Substitutions in a minibinder for Bombilactobacillus ADP-ribose pyrophosphatase

The target is ADP-ribose pyrophosphatase from Bombilactobacillus: MEIKEKFLNKKRIYSGKIINLDVEQVQLPNQRVAHREVVHHHGAVGILAIVQQRLLLVEQWREPLRQRTLEIPAGKIDPGETDPHAVAIRELNEETGLQADKLIKWGGFFSTPGFSDEYLTLFYAPQVQAVSQKRPLDEDEFLNIKYLTWEQVQQQIKAGTICDAKTLLAVQIWQNHLLQGSRS

The starting binder is: GDGDDEEQEARNRAAAKRFMRALLSGDTARVAAMLAQAESDGNDDLFDRMFHLYIIHESNPPRVRAELAQ

The predicted pose of the binder on its target:
Amino acid sequence: MEIKEKFLNKKRIYSGKIINLDVEQVQLPNQRVAHREVVHHHGAVGILAIVQQRLLLVEQWREPLRQRTLEIPAGKIDPGETDPHAVAIRELNEETGLQADKLIKWGGFFSTPGFSDEYLTLFYAPQVQAVSQKRPLDEDEFLNIKYLTWEQVQQQIKAGTICDAKTLLAVQIWQNHLLQGSRS
Amino acid sequence: GDGDDEEQEARNRAAAKRFMRALLSGDTARVAAMLAQAESDGNDDLFDRMFHLYIIHESNPPRVRAELAQ
């Protein structure tokens, strides 16, 4: 069964600081024309760090959810940035004042491919230490640093405070590759 | 209210300063006791603040830690 759609044209609806919204026309395999709402995003990085058996998280307000969340340190890739590894180093420093001598790329994923091309690259930091000079957060960023045990993380998942895909994936990576044996 | 939250934050800042002095003096028993007490009290904000300071301090080599204690 043919499933490929043929791009015909697009119209830019909104150009923002973080996203661009297009409406595309595509030709379906049955020759009919459909519209596709597409959000373009430069991507993001996330950092999984376990510090003395505790997951490094940041607490922040997420306006789209109108709640506080606990998430692994993360940041957007700015226009012109082509190295997610360098972005991860910068974001870890800015959000926590920590640095990692080694960042291991785990891989990545598309966060919502049904309407966006946002790709998140996930890194593992096996060790972290203080930086000599912490870079400042952006003026509109307010974060609290948290260090949660496995059990505390499970409680926050049940409470809905840990609720985003990258942090849930990081928790599964922690369980499957860094923890051995039963932890309740 | 807001005044109670400000008082709790002030107490947490004062406790974090005492913790930093214990770190800089090398009093490892007191450092461990203060972390355990904050955890036992359920004062998560203070615990995370002190634990973050502890991680920063432990990241420095012993020579640098001695210099910072001056």
């Amino acid at each position: 069964m043919e499933i490929k759609e043929k791009f015909l044209n697009k119209k830019r609806i909104y150009s923002g600081k973080i996203i661009n919204l297009d409406v595309e026309q595509v030709q379906l395999p049955n020759q009919r024309v459909a519209h596709r709402e597409v959000v373009h995003h430069h991507g993001a990085v996330g950092i999984l760090a376990i510090v003395q058996q505790r997951l490094l998280l940041v607490e922040q307000w997420r306006e789209p959810l109108r709640q506080r969340t606990l998430e692994i340190p993360a940041g957007k890739i700015d226009p012109g940035e082509t190295d997610p590894h360098a972005v991860a180093i910068r974001e870890l420093n800015e959000e926590t004042g920590l640095q990692a001598d080694k960042l291991i790329k785990w891989g990545g994923f598309f966060s919502t491919p049904g309407f966006s091309d946002e790709y998140l690259t996930l890194f593992y930091a096996p060790q972290v230490q203080a930086v000599s000079q912490k870079r400042p957060l952006d003026e509109d960023e307010f974060l609290n640093i948290k260090y949660l045990t496995w059990e505390q993380v499970q409680q926050q998942i049940k409470a809905g405070t840990i609720c985003d895909a990258k942090t849930l994936l990081a928790v599964q990576i922690w369980q499957n590759h860094l923890l051995q044996g039963s932890r309740s | 209210g807001d005044g109670d939250d400000e008082e709790q934050e002030a107490r947490n800042r004062a406790a974090a300063k005492r913790f930093m002095r214990a770190l800089l003096s090398g009093d490892t028993a007191r450092v461990a006791a203060m972390l355990a007490q904050a955890e036992s009290d359920g004062n998560d904000d203070l615990f995370d603040r002190m634990f973050h300071l502890y991680i920063i301090h432990e990241s420095n080599p012993p020579r640098v830690r001695a210099e910072l204690a001056q």

Every structure and binding effect described here is a computed prediction, and none has been measured.

Q: In the binder's third helix, D48 forms a salt bridge with target K146 and a hydrogen bond to the target Y147 backbone. Binder D44 and N60 have no lasting target contacts. What do D44L, D48S and N60H do?

A: The design is predicted to bind better and becomes the parent sequence. L44 packs against target L148, S48 gives up the salt bridge but keeps the backbone bond, and H60 makes no stable contact. The new hydrophobic contact may outweigh the lost charge pair.

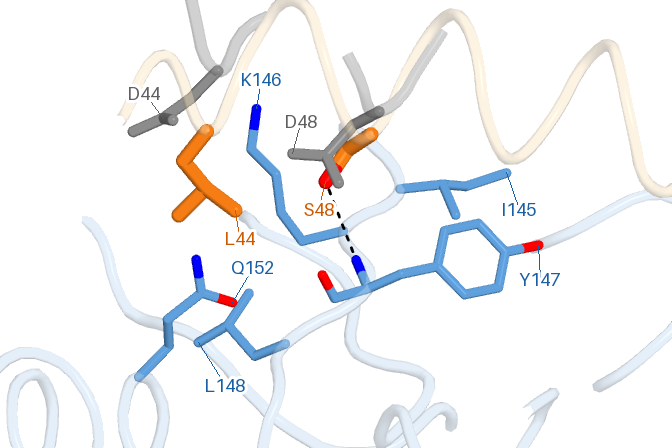
D48S and D44L near target K146, Y147 and L148, with old side chains gray, new ones orange and target residues blue. Dashes in these pictures mark polar contacts in a single prediction; some don't hold up in repeat predictions, and the text doesn't count them.

Q: Binder E39, in the second helix, pairs with target R54, I55 rests against target V51, and R49 is free of the target. How do E39H, R49Q and I55V fare?

A: The calculation disfavors them. H39 only grazes target R54, V55 only grazes target V51, L98 and Y147, and Q49 stays free. Losing the salt bridge is a likely cost.

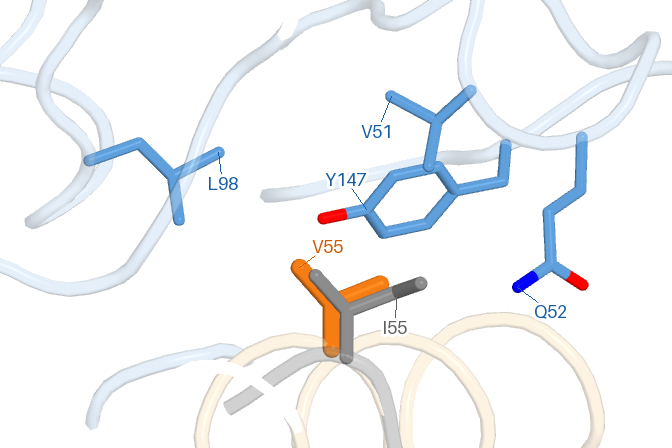
I55V beside target V51, Q52, L98 and Y147.

Q: Binder S48 bonds to the target Y147 backbone, Y54 brushes target Q52, and I56 sits against target A130. What follows from S48T, Y54E and I56D?

A: This is a far poorer predicted binder, with no reliable placement on the target. Aspartate may be ill suited to the nonpolar contact with A130, or threonine's extra methyl may crowd the backbone bond.

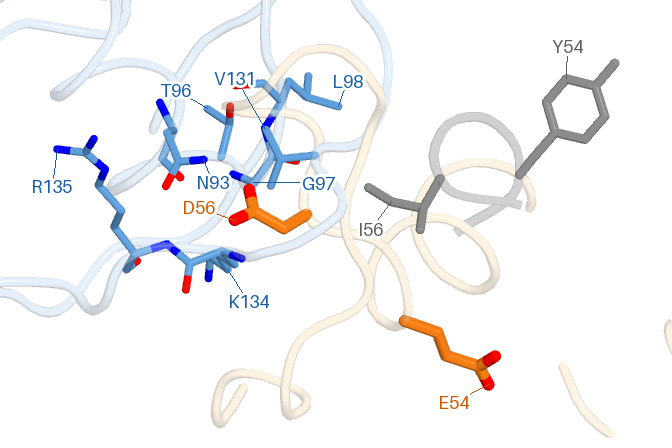
Y54E and I56D laid onto the parent's pose, near target T96, G97, L98 and V131.

Q: In the third helix, binder F47 lies against target R54, F51 against target V51, Q52, R54 and Y147, and I55 against target V51. What happens with F47L, F51K and I55L?

A: They are predicted to be very harmful, and the model finds no convincing complex. Removing two aromatic rings while putting a charge into a closely packed site probably undermines the interface.

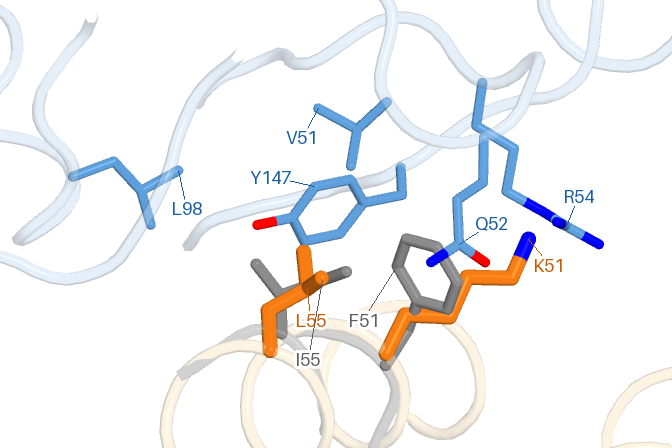
F51K and I55L laid onto the parent's pose, near target V51, R54 and Y147.

Q: Binder I55 touches target V51, while E58 and L68 have no lasting contacts. What is the effect of I55V, E58K and L68E?

A: The calculation favors this design, which becomes the parent sequence. V55 only skims target V51, L98 and Y147, and K58 and E68 remain free, so these contacts do not explain the gain. I55V has now appeared in both a favored and a disfavored design, leaving its own effect unclear.

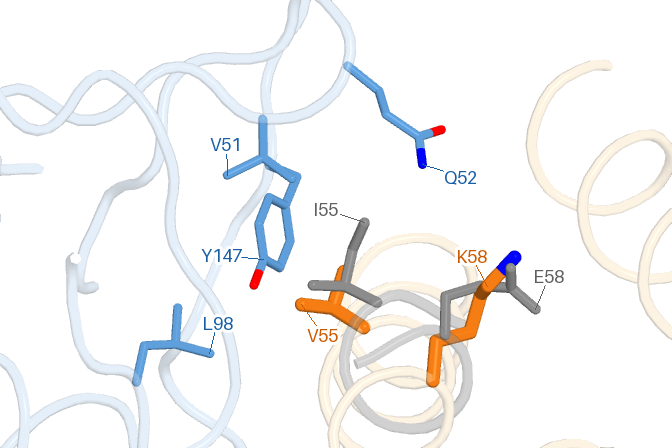
I55V and E58K near target V51, Q52 and Y147.

Q: Binder E39 has its salt bridge to target R54, and first-helix residues D5 and A16 do not engage the target. How do D5E, A16S and E39H perform?

A: The design is predicted to bind much worse. H39 hydrogen-bonds to R54 but lacks glutamate's negative charge, a plausible weakness. The binder shifts, and its K17, M20 and R49 lose contacts the parent makes with target E139, L137 and L143, respectively.

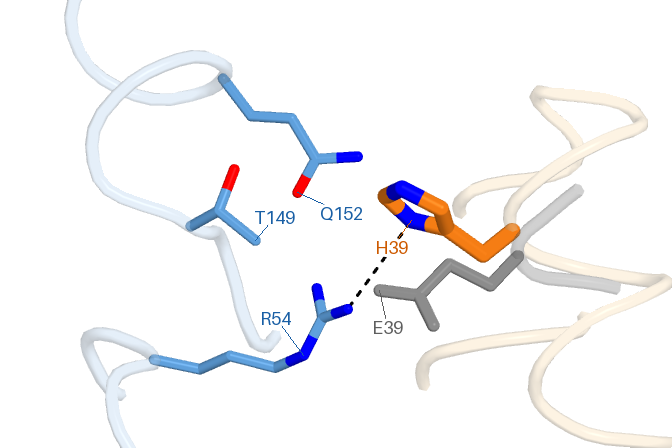
E39H beside target R54, T149 and Q152.

Q: In the current parent, binder R49 leans on target L143 and A16 has no steady partner. What do A16S and R49Q bring?

A: The pair is predicted to be harmful. Q49 still reaches L143 and S16 stays free, but binder M20 and H52 lose target L137 and F142. Serine favors helices less than alanine does, so it might unsettle the first helix.

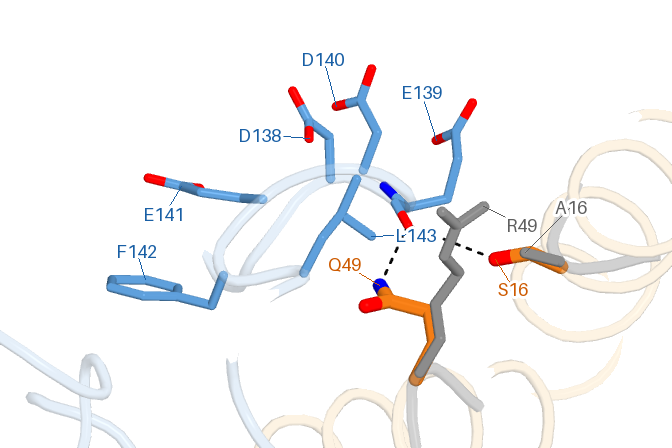
R49Q and A16S near the target stretch from D138 to L143.

Q: Binder S59 touches target Q129 and A130 and bonds to the A130 backbone, while fourth-helix R65 makes no stable contact. How do S59K and R65I compare with the parent?

A: They give a poorer predicted binder. Neither new residue engages the target, and binder M20 loses target L137. Lysine is probably too long to replace a small hydroxyl group so close to the target backbone.

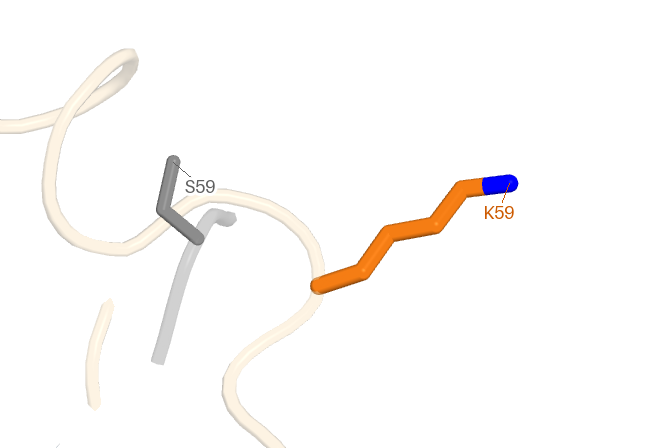
S59K, with the old binder laid onto the new pose and no target residue near enough to draw.

Q: Binder S48 sits against target K146 and bonds to the Y147 backbone, while E68 is free. What comes of S48K and E68H?

A: The calculation strongly disfavors them and cannot place the binder with confidence. A long, positive side chain beside target K146 could bring both crowding and repulsion.

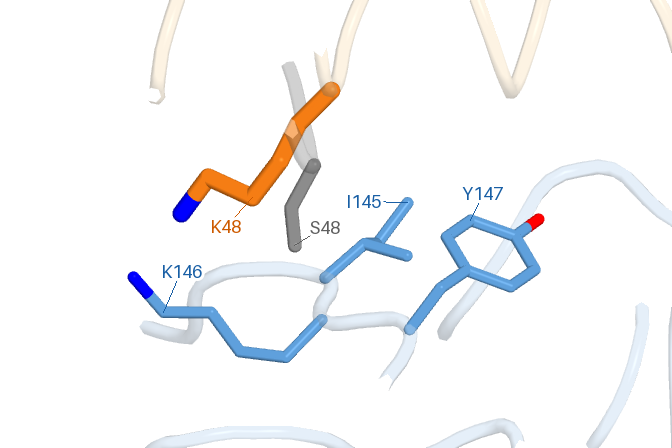
S48K beside target I145, K146 and Y147.

Q: Binder L44 contacts target L148, S48 contacts target K146 and Y147, and loop residue H60 brushes target A130 and Q133. What if L44D, S48D and H60N restore the starting residues?

A: The result is a much poorer predicted binder. D48 regains the salt bridge, but D44 and N60 hold nothing. The binder shifts, with its Y54 and V55 gaining contacts while K17, M20 and R49 lose theirs. The charge pair apparently cannot make up for the losses, including the packing on L148.

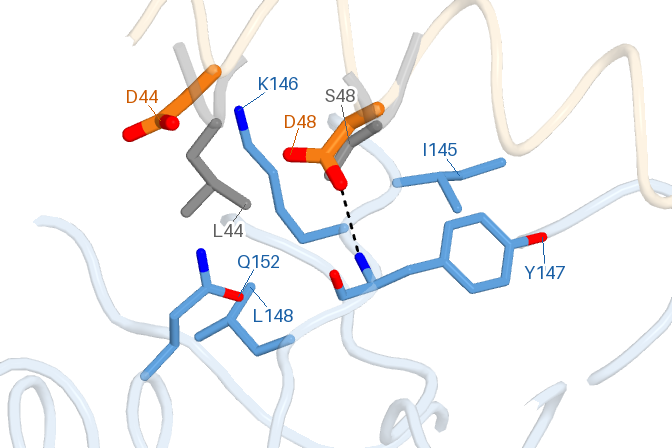
S48D and L44D near target K146, Y147 and L148.

Q: Binder F47 rests on target R54, and R49 on target L143. What do F47Y and R49N do?

A: The design is predicted to bind far worse. Y47 keeps the packing and adds a hydrogen bond to R54, but N49 no longer reaches L143. Binder K17, M20 and H52 also lose target E139, L137 and T96. Asparagine, short and poor at forming helices, may be responsible, though the tyrosine cannot be ruled out.

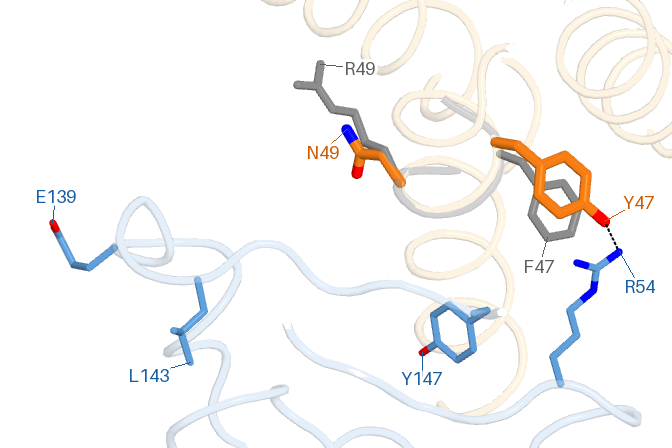
F47Y and R49N near target R54 and L143.

Q: Binder R13, in the first helix, grazes target D140, and P62, in the fourth, has no lasting contact. How do R13L and P62A fare?

A: They are predicted to be helpful, and this design becomes the parent sequence. Neither new residue engages the target, but the binder shifts so that its H60 packs against target V131 and bonds to the backbone of target A130 and S132. Replacing the rigid proline may let the nearby loop settle there. Binder K17, M20 and R49 lose their contacts, which suggests these are dispensable.

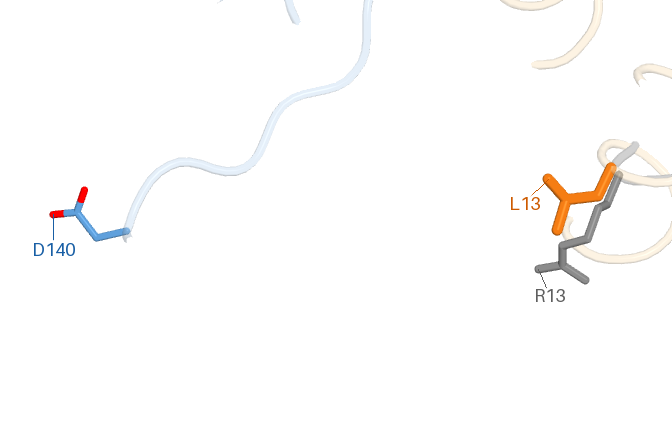
R13L near target D140.

Q: Binder E39 pairs with target R54, S48 bonds to the target Y147 backbone, and F51 nestles among target V51, Q52, R54 and Y147. What follows from E39W, S48V and F51W?

A: The calculation heavily disfavors the design, and no dependable complex emerges. The substitutions remove a negative charge and a hydroxyl and enlarge a tightly packed ring, any of which could be costly.

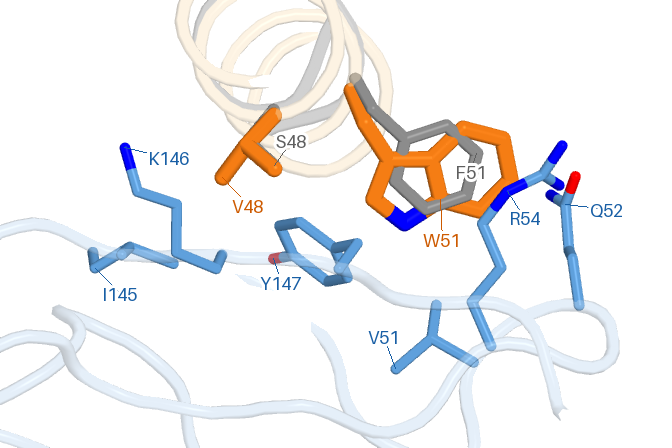
F51W and S48V laid onto the parent's pose, near target R54, K146 and Y147.

Q: Binder L44 packs against target L148 and I56 against target A130, while K58 skims target Q52. What happens with L44E, I56A and K58Q?

A: They are predicted to be very harmful. E44 and A56 hardly reach their partners, and Q58 is free. Binder S59 picks up target Q129, but binder S48 and H60 each lose a backbone bond and F51 loses target V51. Weakening two hydrophobic contacts probably loosens the whole third helix.

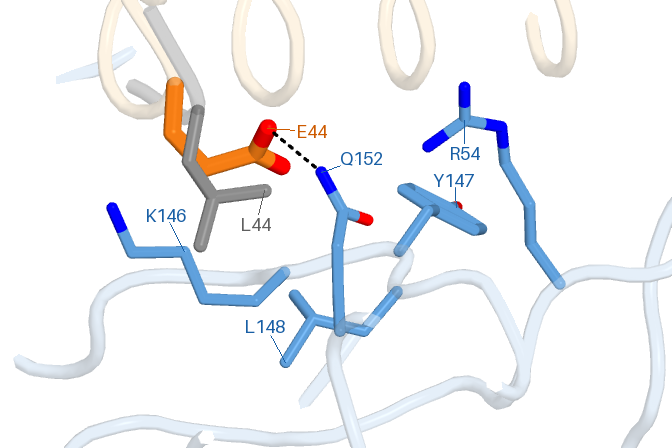
L44E near target L148 and Q152.

Q: Binder D45 forms a salt bridge with target K146, V55 lightly touches target V51, L98 and Y147, and S59 bonds to the target A130 backbone. What is the effect of D45S, V55E and S59A?

A: The design is predicted to bind worse. S45 offers K146 only a hydrogen bond, and A59 cannot make the backbone bond. These losses seem to outweigh E55 packing on V51 and bonding to target Q52, along with a new contact between binder R63 and target S132.

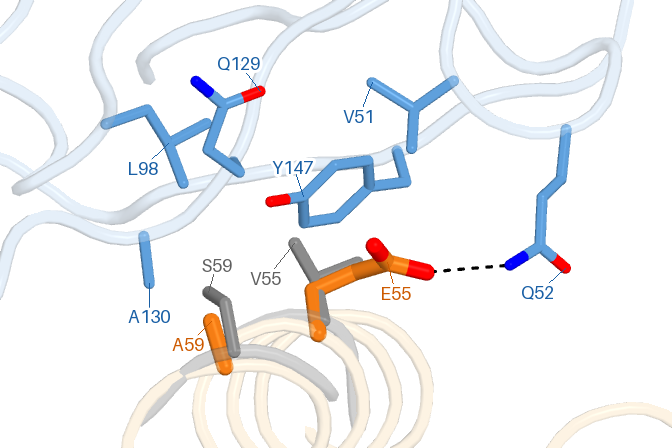
V55E and S59A near target V51, Q52 and A130.

Q: Binder S48 touches target K146 and Y147, and F51 touches target V51, Q52, R54 and Y147. How do S48D and F51L perform?

A: They make a poorer predicted binder. D48 adds the salt bridge to K146, but L51 reaches only Y147, and binder L44 loses target L148. Leucine probably cannot fill the space that the ring spans.

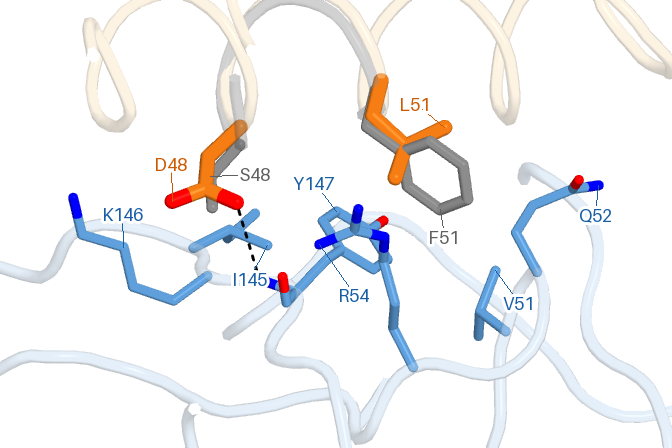
F51L and S48D near target R54, K146 and Y147.

The best design carries R13L, D44L, D48S, I55V, E58K, N60H, P62A and L68E, and is predicted to bind far better than the start, with a confidently modelled interface: GDGDDEEQEARNLAAAKRFMRALLSGDTARVAAMLAQAESDGNLDLFSRMFHLYVIHKSHPARVRAEEAQ

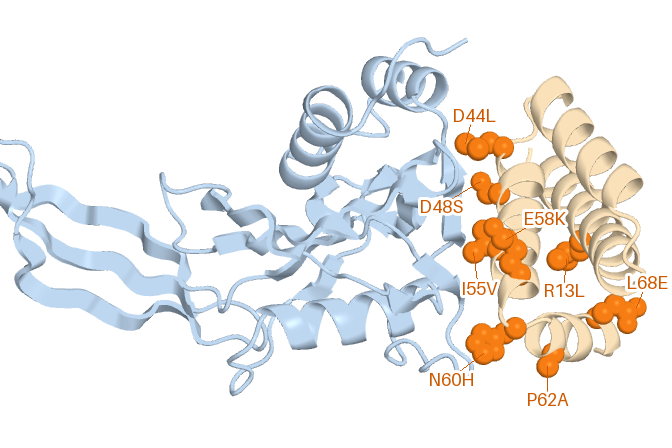
The final complex, with the target pale blue, the binder pale orange and side chains that differ from the start as orange spheres.

Although no substitution was tested alone, the predictions favor a binder whose third helix lays nonpolar side chains along the target's strands: L44 on target L148, F47 on target R54, F51 among target V51, Q52, R54 and Y147, and I56 on target A130. Binder H52, never varied, packs against target L98, I145 and Y147 and bonds to target Y147 and the T96 backbone. Acidic residues at binder positions 39 and 45 complement target R54 and K146.

The predictions also favor hydrogen bonds to the target backbone: from small serines at binder positions 48 and 59 to target Y147 and A130, from binder H60 to target A130 and S132, and from binder R63 to target G97 and V131. They argue against acidic residues at binder positions 44 and 56, long or branched replacements for serine 48, lysine at 59, and giving up phenylalanine at 47 or 51. An added salt bridge or hydrogen bond appears to be a poor trade when it comes with lost packing.